# Fitting a helical minibinder to an ABM domain

Burying greasy side chains generally helps proteins associate, while burying a polar group carries a cost unless it finds a partner. This site, on an ABM domain-containing protein from Actinomycetes, poses both problems: its strands and loops mix methionines and leucines with serines, charges and exposed backbone.

Target sequence: MRATWLKVVPDQLSRSLEFYRSSVLPELEQLDGFCSASLMVDHPACRRAVACSTFDSMDAMARNRDRATELRSRRVRELGAEVIDVAEFELAIAHLRVPELV

Starting binder, 84 residues: SMSDQEWNETLASTVIGADIVVVLLRRGDISLRRALALLYNAKSQAETLIEVSRKKGDKLGLEYAEDAKSSIEELIEATKKKLQ

Predicted starting complex, target first:
Amino acid sequence: MRATWLKVVPDQLSRSLEFYRSSVLPELEQLDGFCSASLMVDHPACRRAVACSTFDSMDAMARNRDRATELRSRRVRELGAEVIDVAEFELAIAHLRVPELV
Amino acid sequence: SMSDQEWNETLASTVIGADIVVVLLRRGDISLRRALALLYNAKSQAETLIEVSRKKGDKLGLEYAEDAKSSIEELIEATKKKLQ
Repeated sequence: MRATWLKVVPDQLSRSLEFYRSSVLPELEQLDGFCSASLMVDHPACRRAVACSTFDSMDAMARNRDRATELRSRRVRELGAEVIDVAEFELAIAHLRVPELV
Repeated sequence: SMSDQEWNETLASTVIGADIVVVLLRRGDISLRRALALLYNAKSQAETLIEVSRKKGDKLGLEYAEDAKSSIEELIEATKKKLQ
């Protein structure tokens, strides 16, 4: 998983979400090993967001890092958004719960 | 009642949980049936968030929770097709 922490301007939130859907997601889908992406917003303050992208291996994520960085830099400039941090994570433990059936 | 922090944590758990299911499926680390069970649980969590947002009159939170539910439903349908 690659996570990007962003400052959000609340007045621009709807425009930023639409831009993420229409422009950012299609480009993320072209990254090597792409599995899924999500964007979460700090609700209700809407001052921060985290964008997550998942990949099928650490090697795939490493191979696509430079392209992903280029895309992010261009998108940040176009929207005037501020990147707080970017980090890459390996899935070490996945404890997912399925409710027991009665 | 659910606090804003609990709501945000539940949404994050729901969305990231679904992302992890996709990764595990792509890696072959879980079965299609177990993935489906996990996705139905994530859908149920999204439905809880929808109900909470609706009761509060929170239109933006409702939009976020409905988008999460819709995305999970697409994953459920895709997973079902692979079982056939």

The binder's first helix lies across the target's strands, its second meets the loop around target Leu96, and its third approaches target His43 and Arg21. All structures and binding outcomes here are computed, not measured. Each design mutates the binder and is compared with the baseline, the best design so far.

## Asn8→Ala and Arg27→Tyr

Could these first-helix mutations loosen the binder's grip?

Result: Yes, the predicted grip loosens, so the starting design remains the baseline. Binder Asn8 packs against target His43 and hydrogen-bonds to its backbone, while binder Arg27 only grazes target Asp56 and Leu91. Alanine cannot make that side-chain bond, but the variant has no reliable pose, and neither mutation can be blamed alone.

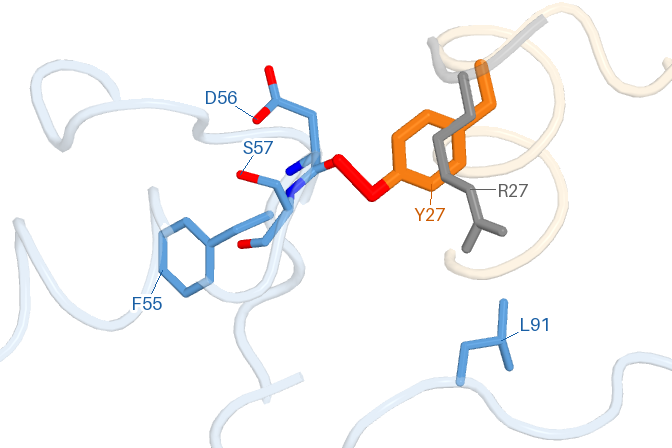
Arg27→Tyr near target Phe55, Asp56, Ser57 and Leu91, with the old side chain gray, the new one orange and target residues blue. Each close-up shows one of several predicted models, with close polar atoms joined by dashes; the text counts only contacts that most of the models share.

## Gly17→Leu

How should Gly17→Leu, in the first helix, rank against the baseline?

Result: About level in predicted binding, and it is not kept. Leucine rests on target Leu96, which glycine hardly reaches. However, binder Ile20 loses Leu96 and binder Ile16 loses target Cys52, so gains and losses may cancel.

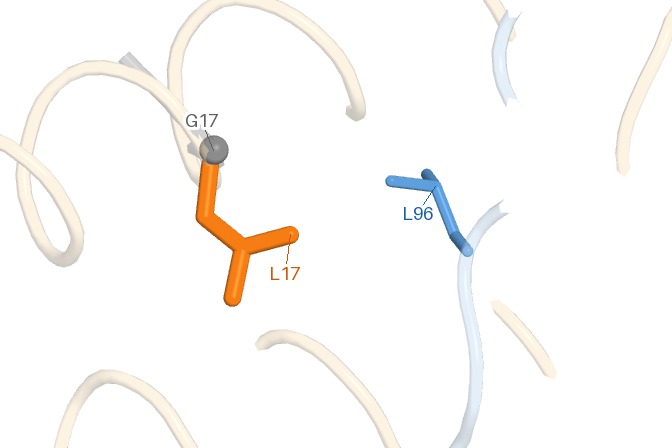
Gly17→Leu beside target Leu96.

## Asp19→Gln

What does Asp19→Gln, facing the target's strands, do to binding?

Result: Predicted binding becomes stronger, and Gln19 enters the baseline. Both side chains hydrogen-bond to target Ser36 and Ser38, while packing shifts from target Thr54 to Ser36. A neutral amide plausibly satisfies these hydroxyls without the cost of burying a charge.

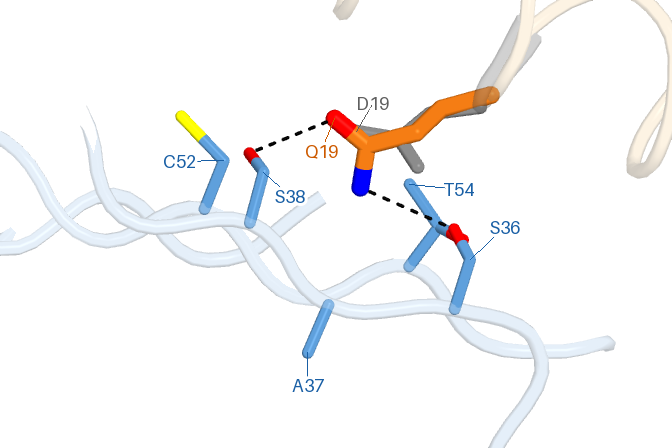
Asp19→Gln among target Ser36, Ser38 and Thr54.

## Asn8→Ser and Asp58→Asn

True or false: together, Asn8→Ser and Asp58→Asn change binding very little.

Result: False; predicted binding deteriorates sharply, and both are dropped. In the baseline, binder Asn8 and the binder's loop residue Asp58 each hydrogen-bond to target His43. Shortening one and neutralizing the other may disrupt that arrangement, though no dependable pose emerges and their effects cannot be separated.

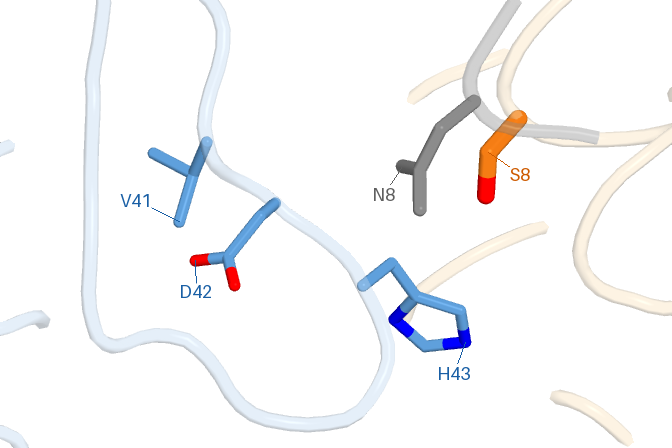
Asn8→Ser near target Val41, Asp42 and His43.

## Asp4→Phe and Tyr64→Phe

Do Asp4→Phe in the first helix and Tyr64→Phe in the third leave binding intact?

Result: Yes, and they are predicted to improve it, so both join the baseline. Binder Phe4 keeps aspartate's contact with target Pro44 and adds His43. Binder Phe64 keeps tyrosine's contacts with target Leu17 and His43 and adds Val41. Binder Leu38 also gains target Arg97. More nonpolar packing probably helps, but the credit belongs to the pair.

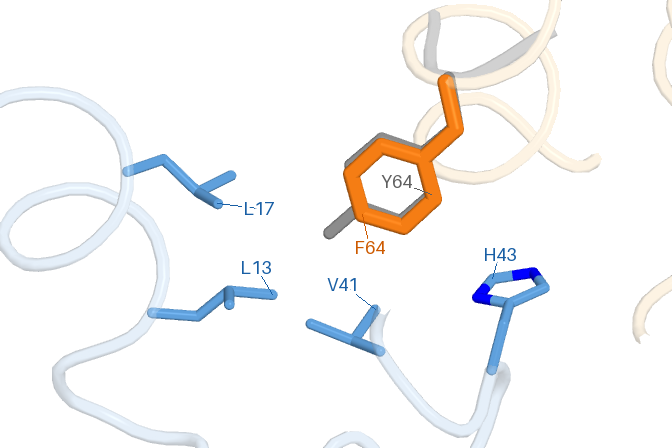
Tyr64→Phe near target Leu13, Leu17, Val41 and His43.

## Gln19→Leu

Is Gln19→Leu worth synthesizing for tighter binding?

Result: No, it is predicted to bind far worse, and Gln19 stays. Leucine packs more widely, against target Ser36, Ala37, Ser38 and Thr54, and its backbone hydrogen-bonds to Ser36. Yet glutamine's side-chain bonds to the serines vanish. Extra packing apparently cannot pay for covering hydroxyls with hydrocarbon.

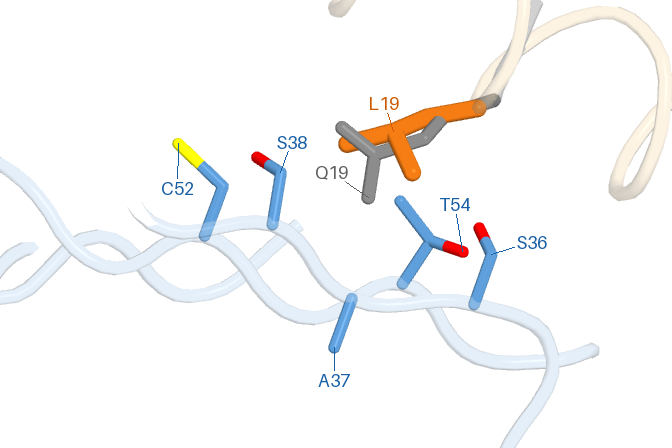
Gln19→Leu against target Ser36, Ala37, Ser38 and Thr54.

## Arg26→Trp

Could Arg26→Trp, late in the first helix, cost some grip?

Result: Yes, the modelled grip loosens greatly, and Arg26 stays. The arginine packs on target Cys35, hydrogen-bonds to the backbone of target Phe34 and forms a salt bridge with target Asp56. Tryptophan touches Cys35 and Asp56 but makes neither polar interaction, which likely explains the loss.

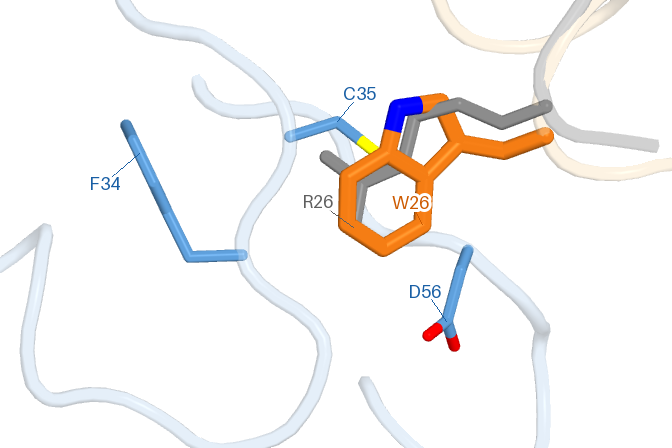
Arg26→Trp beside target Phe34, Cys35 and Asp56.

## Arg26→Leu

Where should the smaller Arg26→Leu substitution rank?

Result: Below the baseline in predicted binding, so it is set aside. Leucine retains only the packing on target Cys35. Since both a large and a smaller hydrophobic residue lose ground, the missing charge and hydrogen bond explain the trend better than bulk alone.

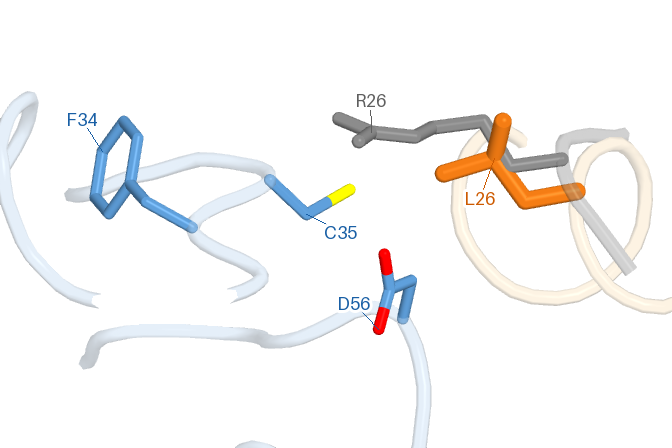
Arg26→Leu beside target Phe34, Cys35 and Asp56.

## Ala12→Arg

What consequence does Ala12→Arg, in the first helix, have for binding?

Result: Binding is predicted to weaken, and Ala12 remains. Alanine just brushes target Met40, whereas arginine packs against it. The new contact may bring a charge, with no evident partner, onto a greasy surface.

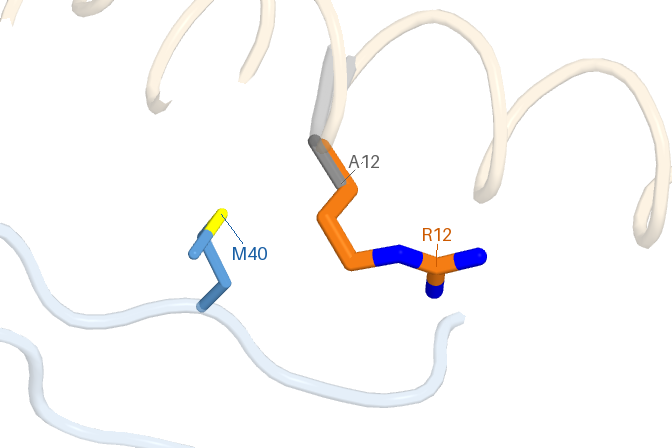
Ala12→Arg beside target Met40.

## Asn8→Arg and Gln19→Ile

True or false: combining Asn8→Arg with Gln19→Ile hardly affects binding.

Result: False; computed binding falls steeply, and the baseline stands. The pair replaces the binder amides that hydrogen-bond to the target's His43 backbone and to its Ser36 and Ser38. Either loss could matter, and the variant's pose is too uncertain to interpret.

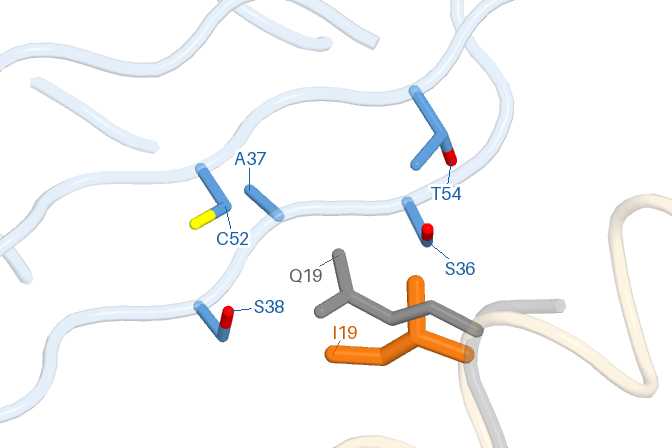
Gln19→Ile near target Ser36, Ser38 and Thr54.

## Arg27→Leu

Does Arg27→Leu leave binding intact?

Result: No, it severely impairs predicted binding and is discarded. Arginine only skims target Asp56 and Leu91, and leucine only skims Asp56. Binder Gln19 even gains a hydrogen bond to the backbone of target Cys52. These contacts do not explain the drop, though losing positive charge near the acidic Asp56 might.

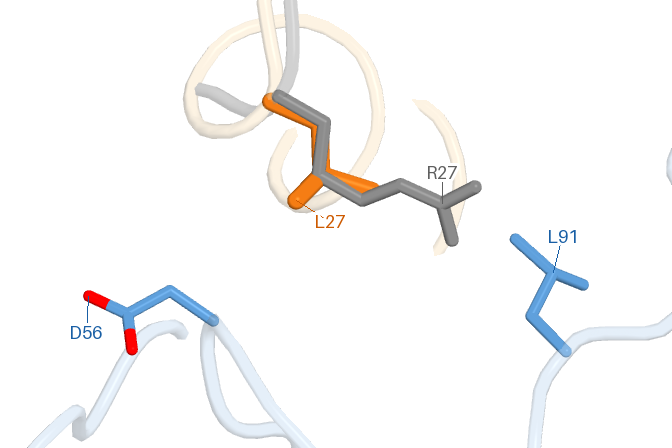
Arg27→Leu near target Asp56 and Leu91.

## Gln19→Tyr

Would Gln19→Tyr be worth making for a tighter binder?

Result: No, its predicted binding is much worse, so glutamine stays. No trustworthy pose is found. Tyrosine has a hydroxyl, but its rigid ring may be unable to fit where glutamine bonds to target Ser36 and Ser38.

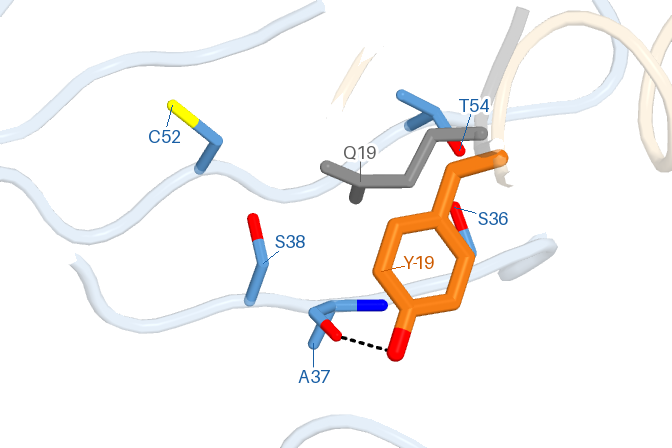
Gln19→Tyr near target Ser36, Ser38, Cys52 and Thr54.

## Arg27→Trp

Could Arg27→Trp weaken the binder's hold?

Result: Yes, the predicted hold weakens greatly, and Arg27 is retained. Tryptophan touches more than arginine does, packing on target Leu91 and hydrogen-bonding to the backbone of target Asp56. Meanwhile, binder Arg34 loses its bond to the backbone of target Leu96. Every replacement tried at position 27 removes the positive charge, a plausible common cause.

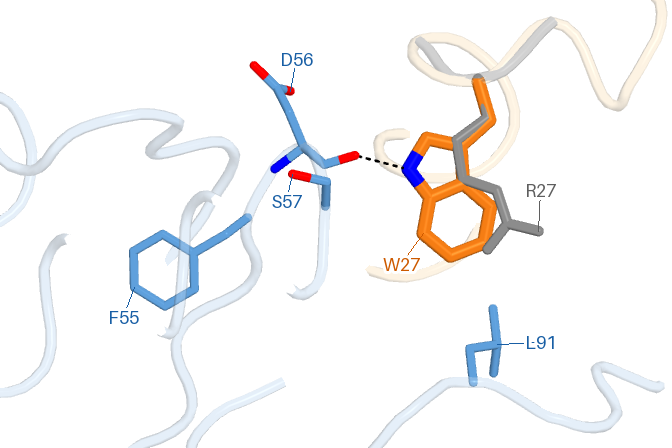
Arg27→Trp among target Phe55, Asp56, Ser57 and Leu91.

## Arg26→Tyr and Ala37→Gly

How should Arg26→Tyr with the second-helix mutation Ala37→Gly be ranked?

Result: Far below the baseline in modelled binding; neither is kept. Tyrosine packs on target Cys35 and Asp56 but lacks arginine's salt bridge and backbone bond. Glycine trades alanine's faint contact with target Val98 for faint ones with Pro99 and Leu101, and may destabilize the helix. The loss fits the other Arg26 mutations, although both changes could contribute.

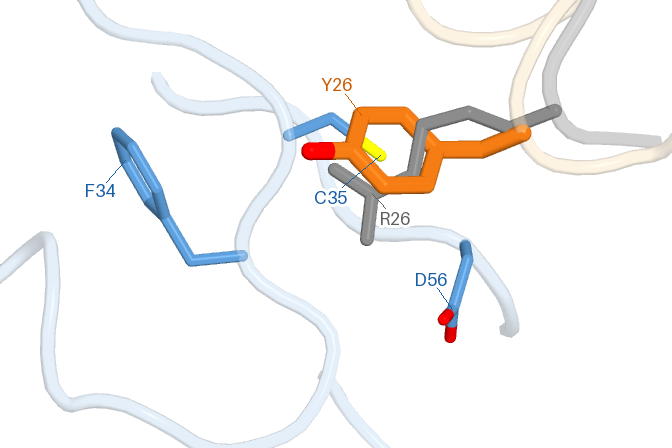
Arg26→Tyr beside target Phe34, Cys35 and Asp56.

## Ile16→Leu

What effect does Ile16→Leu, midway along the first helix, have on binding?

Result: Essentially none is predicted, and the baseline keeps Ile16. Both isomers pack on target Met40 and Cys52, suggesting that this nonpolar patch tolerates either branching pattern.

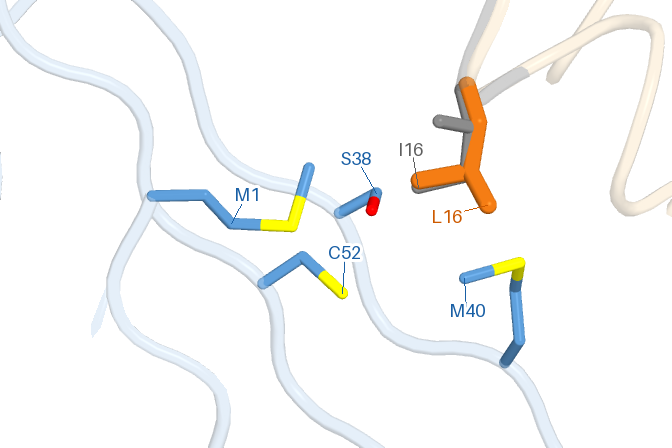
Ile16→Leu near target Met1, Met40 and Cys52.

## Gln19→Thr and Ala37→Gln

True or false: Gln19→Thr with Ala37→Gln makes little difference to binding.

Result: False; predicted binding deteriorates markedly, and neither is adopted. Binder Thr19 packs on target Thr54 but loses the bonds to target Ser36 and Ser38, perhaps because it is too short. Binder Gln37 makes no lasting contact, where alanine brushes target Val98. Neither mutation's share is isolated.

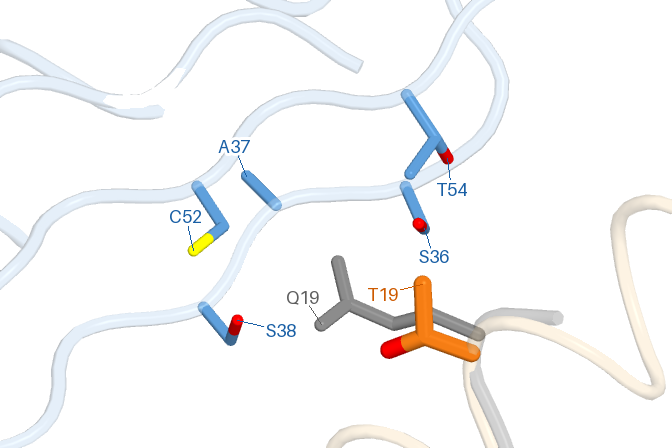
Gln19→Thr near target Ser36, Ser38 and Thr54.

## Ile20→Trp

Does Ile20→Trp, in the first helix, preserve binding?

Result: Yes, and predicted binding improves, making this the new baseline. Isoleucine only grazes target Leu91, Ala94 and Leu96, while tryptophan packs against target Met1, Glu90 and Leu91. Binder Arg27 also gains a salt bridge with target Glu90, and binder Gln19 settles against target Thr54. The large ring seems to fill underused space while leaving the nearby hydrogen bonds in place.

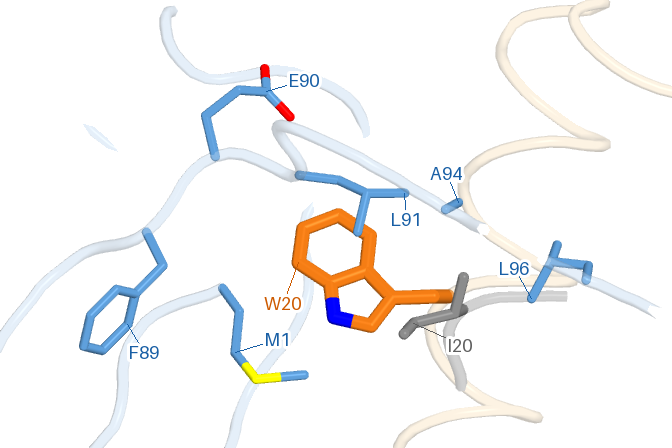
Ile20→Trp among target Met1, Glu90, Leu91 and Leu96.

## What this target wants

The best design carries Asp4→Phe, Asp19→Gln, Ile20→Trp and Tyr64→Phe. It is predicted to bind far better than the starting design, with a confidently modelled interface.

Final binder: SMSFQEWNETLASTVIGAQWVVVLLRRGDISLRRALALLYNAKSQAETLIEVSRKKGDKLGLEFAEDAKSSIEELIEATKKKLQ

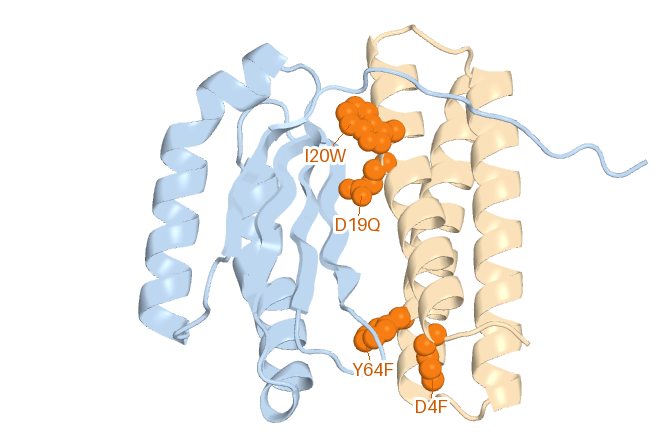
The final complex, with the target pale blue, the binder pale orange and side chains that differ from the start as orange spheres.

The predictions favor a polar core along the binder's first helix: Gln19 for target Ser36 and Ser38, Arg26 for target Asp56 and the Phe34 backbone, and Arg27 for target Glu90. They also support keeping binder Asn8 and Asp58 bonded to target His43, although these are tested only in double mutants.

Around those anchors, the predictions favor hydrophobic packing: binder Trp20 against target Met1 and Leu91, and isoleucine or leucine at binder position 16 against target Met40. Binder Phe4 and Phe64 are favored as a pair, the first on target His43 and Pro44, the second on target Leu17 and Val41.

They disfavor arginine at binder position 12 and hydrophobic or aromatic replacements at 19, 26 and 27, even those that touch more of the target. Added bulk appears to pay where it fills space without displacing a hydrogen bond or a useful charge.